The target was UPF0235 protein ENR54_03040, from Planctomycetota.

Target sequence: MIELTEHREGIILRVRAQPGASRNAVLGSHGGALKISVTSPPEKGKANAAISEVLCEVLGLRHDQVVLLGGAGSRNKRFLIRGLTPAQLHAQLAVD

Starting nanobody, numbered sequentially along the chain: QVQLQESGGGLVQAGGSLRLSCAASGTIISIRLMGWYRQAPGKERELVAGIYRGGVEIYADSVKGRFTISRDNAKNTVYLQMNSLKPEDTAVYYCAVAPGNRRNFGIEYYYWGQGTQVTVSS

Folding the sequences together gives this model.
């Protein structure tokens, strides 16, 4: 199950990243985090940008509604999601 | 109004394969996600796989590695290649389309096909 944490400006979503994959995909949950693969390599922020793009697409959000808060060099990342309630975010993520 | 035409279901032995397709037509202003949900008797409808307009794929844990989704945007058609089928994959499979409108959250606002039966015998 995806665990969501409230934040003053939105909701914190944890992401488990798999860079350098064969496809961009949402792969369910892992320890409360959303598992996302991207084809971009891990270095120089490319994976982070690609994951942000995946989140925008999946959640129907603009780029300014998805902000990387932490884990820039880690596979375990935290994103701030603006403009959705927890119920709306769960409905949009419809995984597991 | 969006209309969905499903095909490709049927009876197959465990370990076999089926390919589902779903064509969307009608008044299609914006499609955010096309995909498949399934419902077995006595169970709730669950996501199987979907593909977003930009090509991002989504899979349920129970099918990843076995099922592959693809989309032909020119034909507004989504395909589900189902390999290594198991008896627990037996269900009615529903094509689903999520509209691009952000104001309609949740699957109750999706367009749904009539369903196609997939039966996997052991």
């Amino acid at each position: 199950m995806i665990e969501l944490t409230e934040h003053r400006e939105g909701i914190i979503l944890r992401v488990r990243a798999q860079p350098g994959a064969s496809r961009n995909a949402v792969l369910g949950s892992h320890g409360g985090a959303l598992k996302i693969s991207v084809t971009s390599p891990p270095e120089k922020g490319k994976a982070n940008a690609a994951i942000s793009e995946v989140l925008c697409e999946v959640l129907g959000l603009r780029h300014d509604q998805v902000v990387l808060l932490g884990g820039a060099g880690s596979r375990n990342k935290r994103f701030l999601i603006r403009g959705l309630t927890p119920a709306q975010l769960h409905a949009q993520l419809a995984v597991d | 109004q969006v209309q969905l035409q499903e095909s490709g279901g049927g009876l197959v032995q465990a370990g076999g394969s089926l390919r589902l397709s779903c064509a969307a037509s009608g008044t299609i202003i914006s499609i955010r996600l096309m995909g498949w949900y399934r419902q077995a008797p006595g169970k709730e409808r669950e996501l199987v796989a979907g593909i977003y307009r930009g090509g991002v794929e989504i899979y349920a844990d129970s099918v990843k590695g076995r099922f592959t989704i693809s989309r032909d945007n020119a034909k507004n058609t989504v395909y589900l290649q189902m390999n290594s089928l198991k008896p627990e994959d037996t269900a009615v499979y529903y094509c689903a389309v999520a509209p691009g409108n952000r104001r309609n959250f949740g699957i109750e606002y999706y367009y749904w096909g009539q369903g196609t039966q997939v039966t996997v015998s052991s």

Every structure and binding effect described here came from computation, not from experiment.

The starting nanobody was the first template, the best design so far against which a mutant was judged. With the CDR2 swaps E57F, I58F and Y59A, predicted binding was reduced. Binder E57 had formed a salt bridge with target R23, and the backbones of E57 and Y59 had hydrogen-bonded to the target's backbone at N24 and V26. Between them, binder I58 had rested on target V26 and V95. The mutant could not be placed reliably, and no single swap could be blamed.

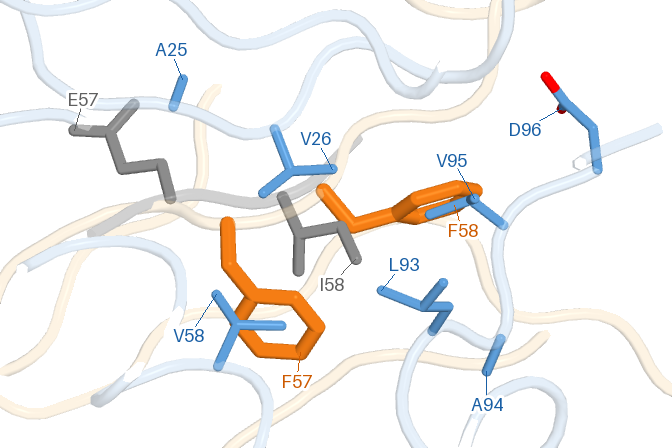
E57F and I58F laid onto the template's pose near target A25, V26, V58 and L93 to D96, with old side chains gray, new ones orange and target residues blue. Each close-up shows one of several predicted models, with close polar atoms joined by dashes; only those that persist from model to model count as bonds in the text.

E57I in CDR2, together with F105M in CDR3, was predicted to be damaging. Isoleucine could not pair with the charge of target R23, and methionine replaced a ring that had lain against target L84, Q88 and Q92. Either loss might have mattered, but the binding mode was too uncertain to tell.

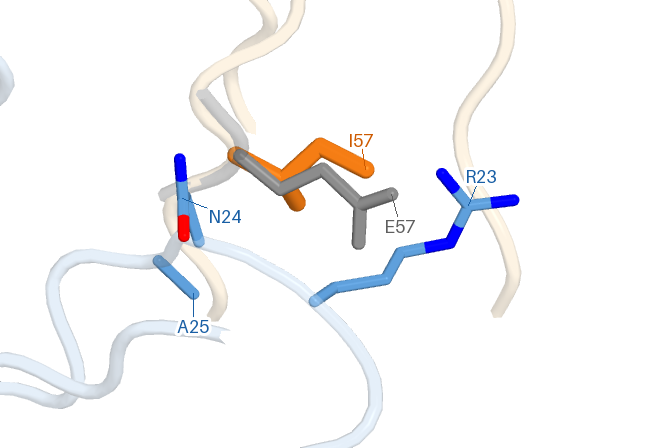
E57I beside target R23, N24 and A25.

The modelled interaction got weaker with V56Y alone. This CDR2 valine had nestled among target N24, A25, V54 and E57, where a strand and a helix lay close together. No dependable pose emerged for the tyrosine, whose ring was plausibly too large for the space.

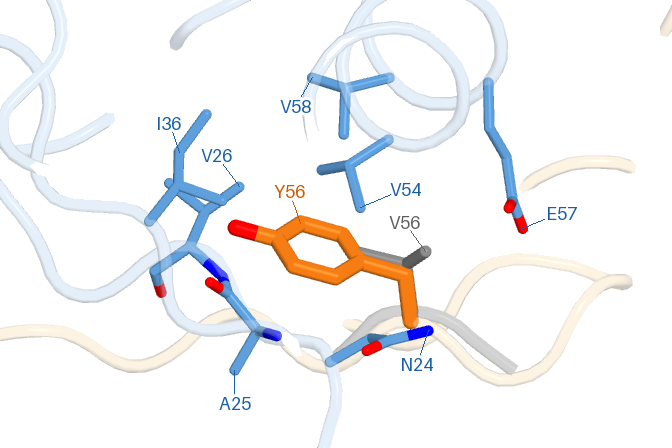
V56Y laid onto the template's pose among target N24, A25, V26, I36, V54, E57 and V58.

V56Q, at the same position, reduced predicted binding and also left the complex uncertain. Glutamine was slimmer than tyrosine, but longer and more polar than valine. Together, the two mutants suggested that this partly hydrophobic hollow suited a compact, nonpolar side chain.

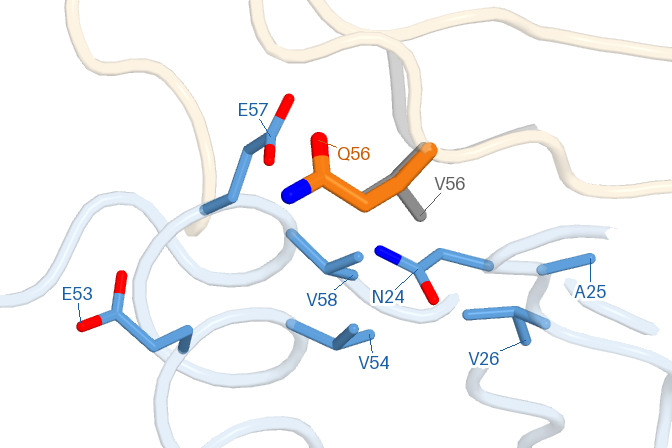
V56Q laid onto the template's pose among target N24, A25, V26, E53, V54, E57 and V58.

In CDR3, F105Q was predicted to be damaging. The phenylalanine had covered target L84 and the side chains of Q88 and Q92. A flexible amide probably made a poor substitute for that broad, greasy face, although the mutant's own contacts could not be established.

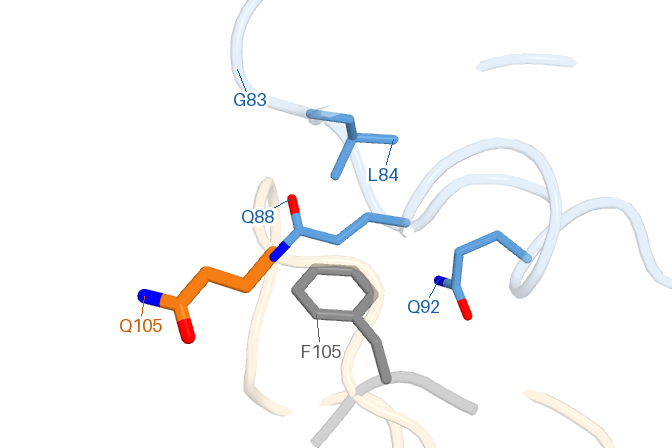
F105Q laid onto the template's pose near target G83, L84, Q88 and Q92.

The CDR2 swap G55N weakened the modelled interaction. Binder G55 had hydrogen-bonded through its backbone to target E57. Asparagine could in principle do the same, so the loop may have depended on glycine's conformational freedom, but there was no trustworthy pose to check this against.

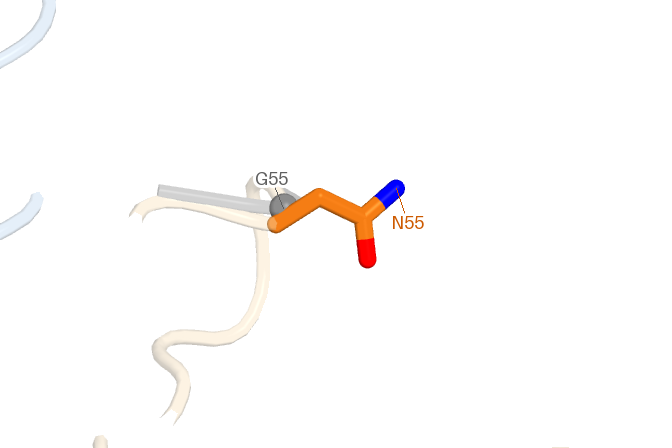
G55N, with no target residue near enough to be drawn.

Predicted binding was reduced when E57G was made on its own in the binder, and the placement became doubtful. Glycine removed the carboxylate that had paired with target R23. It probably also loosened the stretch of CDR2 bonded to the backbone of target N24 and V26.

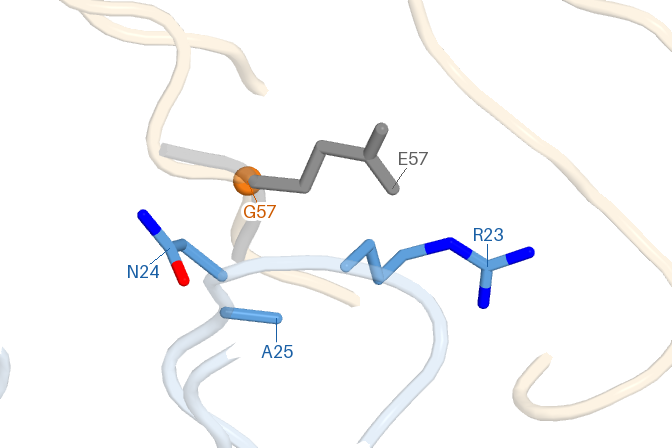
E57G beside target R23, N24 and A25.

A mutant combining R32K in CDR1 with Y52H and I58P in CDR2 gave a weaker modelled interaction. Binder R32 had hydrogen-bonded to target Q92 and the backbone of V58, Y52 had leaned on target E57 and V58, and I58 on target V26 and V95. Lysine offered fewer hydrogen-bond donors, histidine less surface, and proline could have distorted the paired backbone. Without a credible pose, these possibilities stayed unresolved.

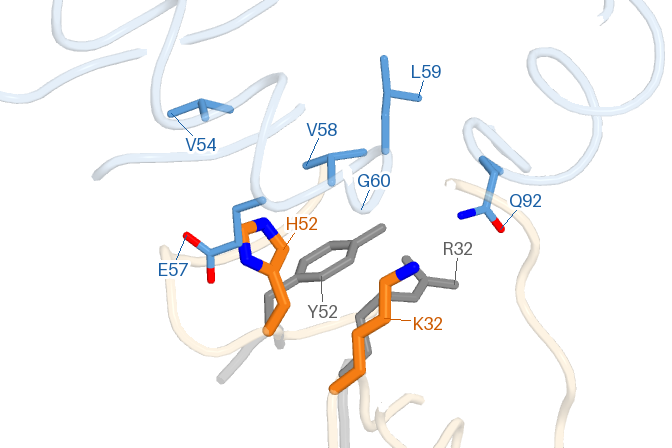
Y52H and R32K laid onto the template's pose near target V54, E57, V58, L59, G60 and Q92.

With I107A in CDR3, predicted binding was improved. Neither isoleucine nor alanine made a lasting contact with the target, so the interface did not explain the gain; an effect on the loop's shape was one possibility. This mutant became the template.

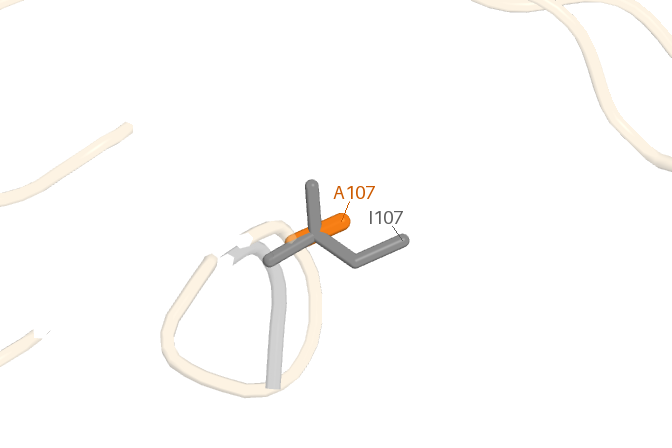
I107A, with no target residue near enough to be drawn.

R32L in CDR1 plus G54N in CDR2 was predicted to be severely damaging. Leucine could not reproduce the arginine's hydrogen bonds to the target, and asparagine replaced a glycine whose backbone had bonded to target E57. The mutant found no convincing placement, and the two effects could not be separated.

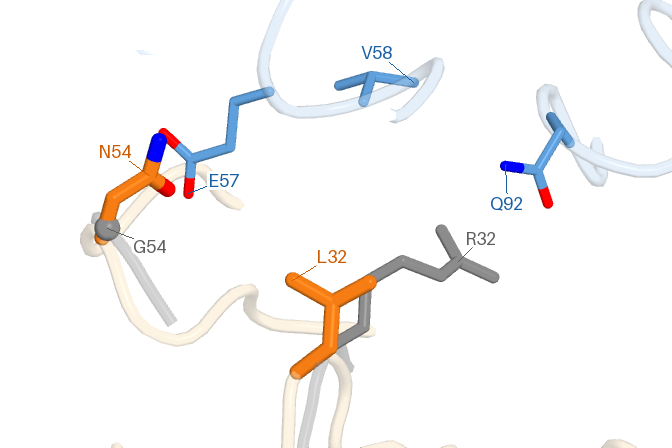
R32L and G54N laid onto the template's pose near target E57, V58 and Q92.

The conservative CDR2 swap I58L made the modelled interaction stronger. Isoleucine had touched target V26 and V95, whereas leucine kept only V26, so added contact was not the explanation. Moving the branch point away from the backbone may have eased the fit against this hydrophobic patch. L58 joined A107 in the template.

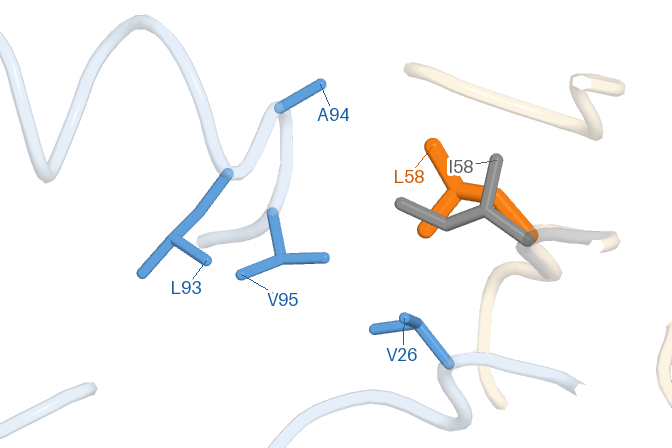
I58L near target V26, L93, A94 and V95.

Next came I31T and M34S in CDR1 with Y52T in CDR2, and predicted binding was greatly improved. Binder positions 31 and 34 had no steady contact with the target before or after. In the template, Y52 had rested on target E57 and V58 and hydrogen-bonded to the backbone of Q92. Threonine stayed against E57 and V58 but hydrogen-bonded to target E57 instead.

The pose also shifted. Binder V56 gained contact with target N24 and V58, and binder L58 reached target L93. The hydrogen bonds from binder R32 to target Q92 and from binder G54 to target E57 disappeared, as did the like-charge pairing of binder K64 with target K35. The smaller residue at 52 may have let CDR2 settle more snugly, but no mutant isolated it. All three swaps entered the template.

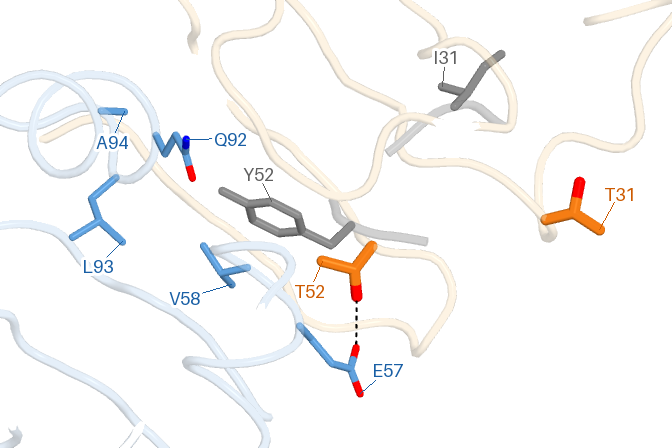
Y52T and I31T, with target E57, V58, Q92, L93 and A94.

F105D in CDR3 sharply reduced predicted binding. In the shifted pose, the phenylalanine had lain on target V58. Aspartate offered a charge where a nonpolar ring had been, probably a poor match for valine, and the complex could no longer be modelled with assurance.

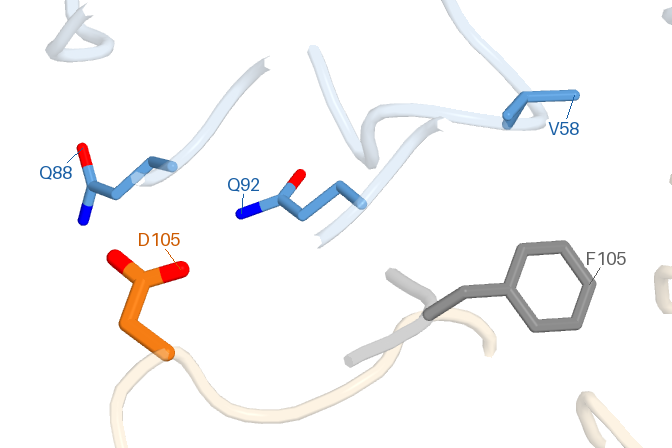
F105D laid onto the template's pose near target V58, Q88 and Q92.

The modelled interaction got much weaker with the reversion L58I and the CDR3 swaps A98G and R103I. Binder I58 kept target V26 and L93 but lost V58, while position 98 stayed out of contact. Binder R103 had made a backbone hydrogen bond with target G60, whereas isoleucine only grazed target V58 and Q92. Binder N104 and F105 also left target L59 and V58, respectively, though binder R102 gained target Q92. CDR3 seemed to have been displaced, but which swap caused that was unclear.

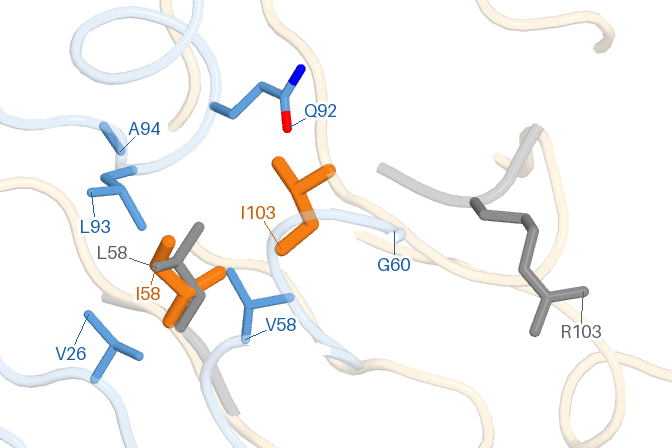
L58I and R103I, with target V26, V58, G60, Q92, L93 and A94.

Three adjacent CDR2 swaps, V56D, E57R and L58Y, were predicted to be highly damaging. Aspartate put a negative charge in the valine's hollow beside target E57, and arginine replaced the partner of target R23 with a like charge. Tyrosine added bulk where leucine had fitted against target V26, V58 and L93. Each was a plausible liability, and no reliable pose remained to distinguish them.

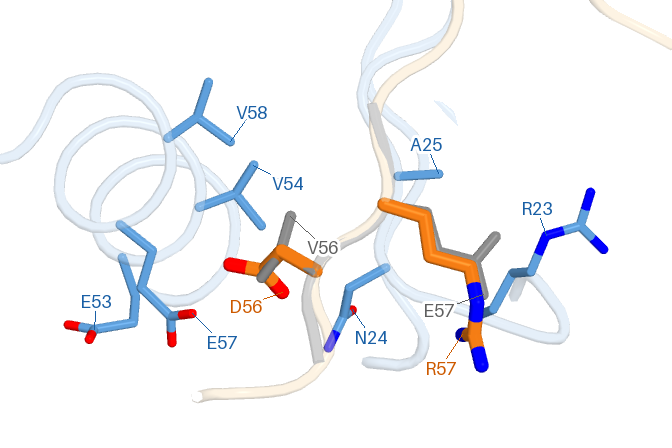
E57R and V56D laid onto the template's pose near target R23, N24, A25, E53, V54, E57 and V58.

With G54Y in CDR2, predicted binding fell steeply. The glycine had only brushed target E57, and tyrosine made fuller contact with it. However, binder V56 lost target V58, and binder R103 lost its backbone bond to target G60. A side chain here apparently gained local contact at the expense of the wider fit.

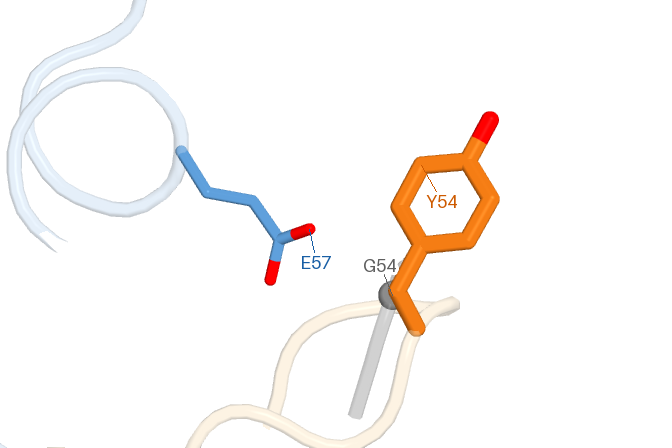
G54Y beside target E57.

The CDR3 pair R102V and E108R was predicted to be advantageous. Binder R102 had bonded to the backbone of target G60 in the starting design, but in this template neither position held a steady contact, and neither new residue made one. The contacts therefore gave no reason for the gain, nor any way to divide the credit. Both swaps were carried into the template.

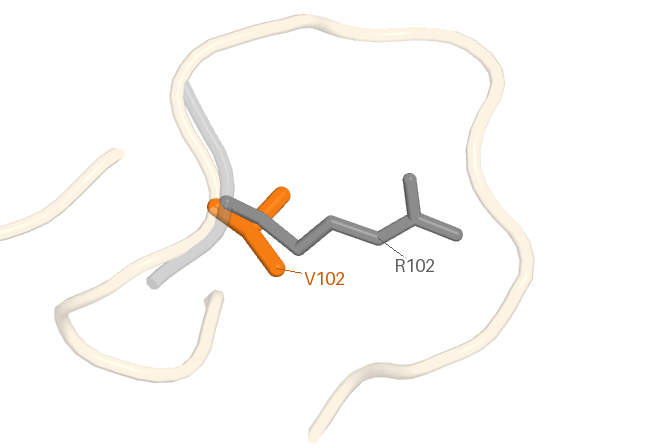
R102V, with no target residue near enough to be drawn.

F105L in CDR3 made the modelled interaction far weaker. Phenylalanine had sat against target V58, but leucine only skimmed V58 and Q92, and the backbone bond between binder R103 and target G60 was lost. Hydrophobicity alone seemed insufficient. As with the other swaps at 105, the missing ring may have been what held CDR3 in place.

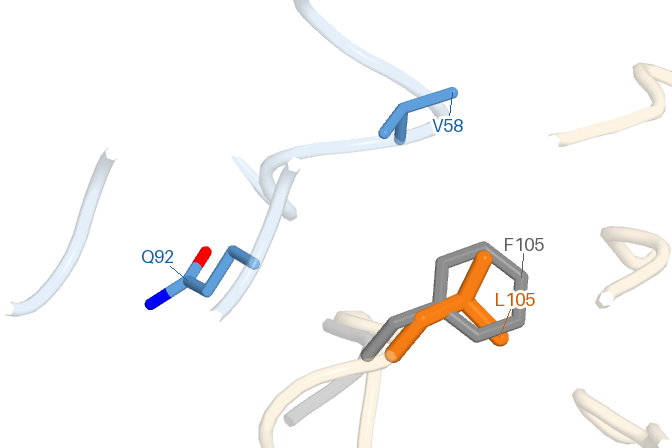
F105L near target V58 and Q92.

Pairing G54T with E57F in CDR2 greatly reduced predicted binding. Threonine added packing and hydrogen bonds to target E57. Binder F57 still lay on target R23 and A25 and kept the backbone bonds to N24 and V26, but the salt bridge was gone. Although binder N104 gained target G60, binder T52 and V56 both lost target V58, and V56 also lost target E57. The missing charge and crowding at position 54 could each have contributed.

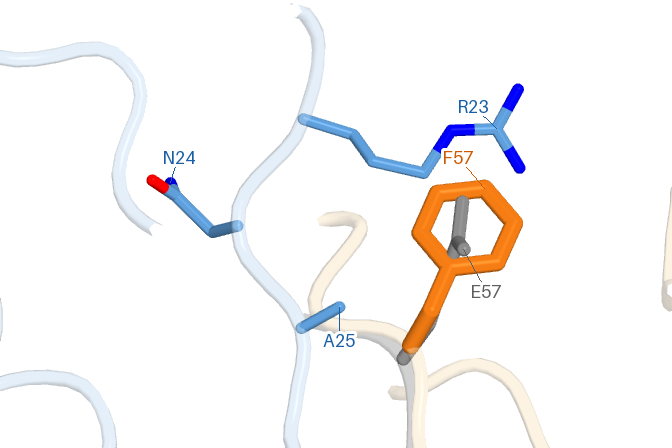
E57F beside target R23, N24 and A25.

The best design overall carried I31T, M34S, Y52T, I58L, R102V, I107A and E108R. Its predicted binding was greatly improved over the start, and its interface was modelled with confidence.

Final sequence: QVQLQESGGGLVQAGGSLRLSCAASGTIISTRLSGWYRQAPGKERELVAGITRGGVELYADSVKGRFTISRDNAKNTVYLQMNSLKPEDTAVYYCAVAPGNVRNFGARYYYWGQGTQVTVSS

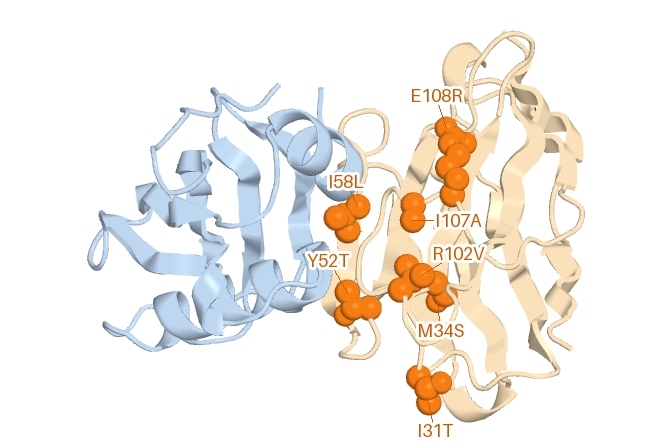
The whole final complex, with the target pale blue, the binder pale orange and side chains that differ from the start as orange spheres.

For this target, the predictions favored an interface built around CDR2, with the backbone of binder positions 57 and 59 paired to target N24 and V26. They favored glutamate at 57 facing target R23, a compact valine at 56 between the target's strand and helix, and leucine at 58 against target V26, V58 and L93. Threonine at 52 suited target E57 and V58, though it was tested only alongside the CDR1 swaps. Glycine was preferred at 54 and 55.

In CDR3, they favored phenylalanine at 105 on target V58, with binder N104 against target L59 and Q92 and the backbone of R103 bonded to target G60. The framework contributed too, through binder L47 on target A94, D61 bonded to target S29, A94 and D96, and K64 at target L27 and S29, although these positions were never varied.

The predictions argued against bulky or polar residues at 56, losing the acid at 57, adding side chains at 54 or 55, and giving up the ring at 105. Extra contact at one residue did not ensure better predicted binding, while several gains came from positions with no steady target contact, so the models favored preserving the core fit and varying the loops around it.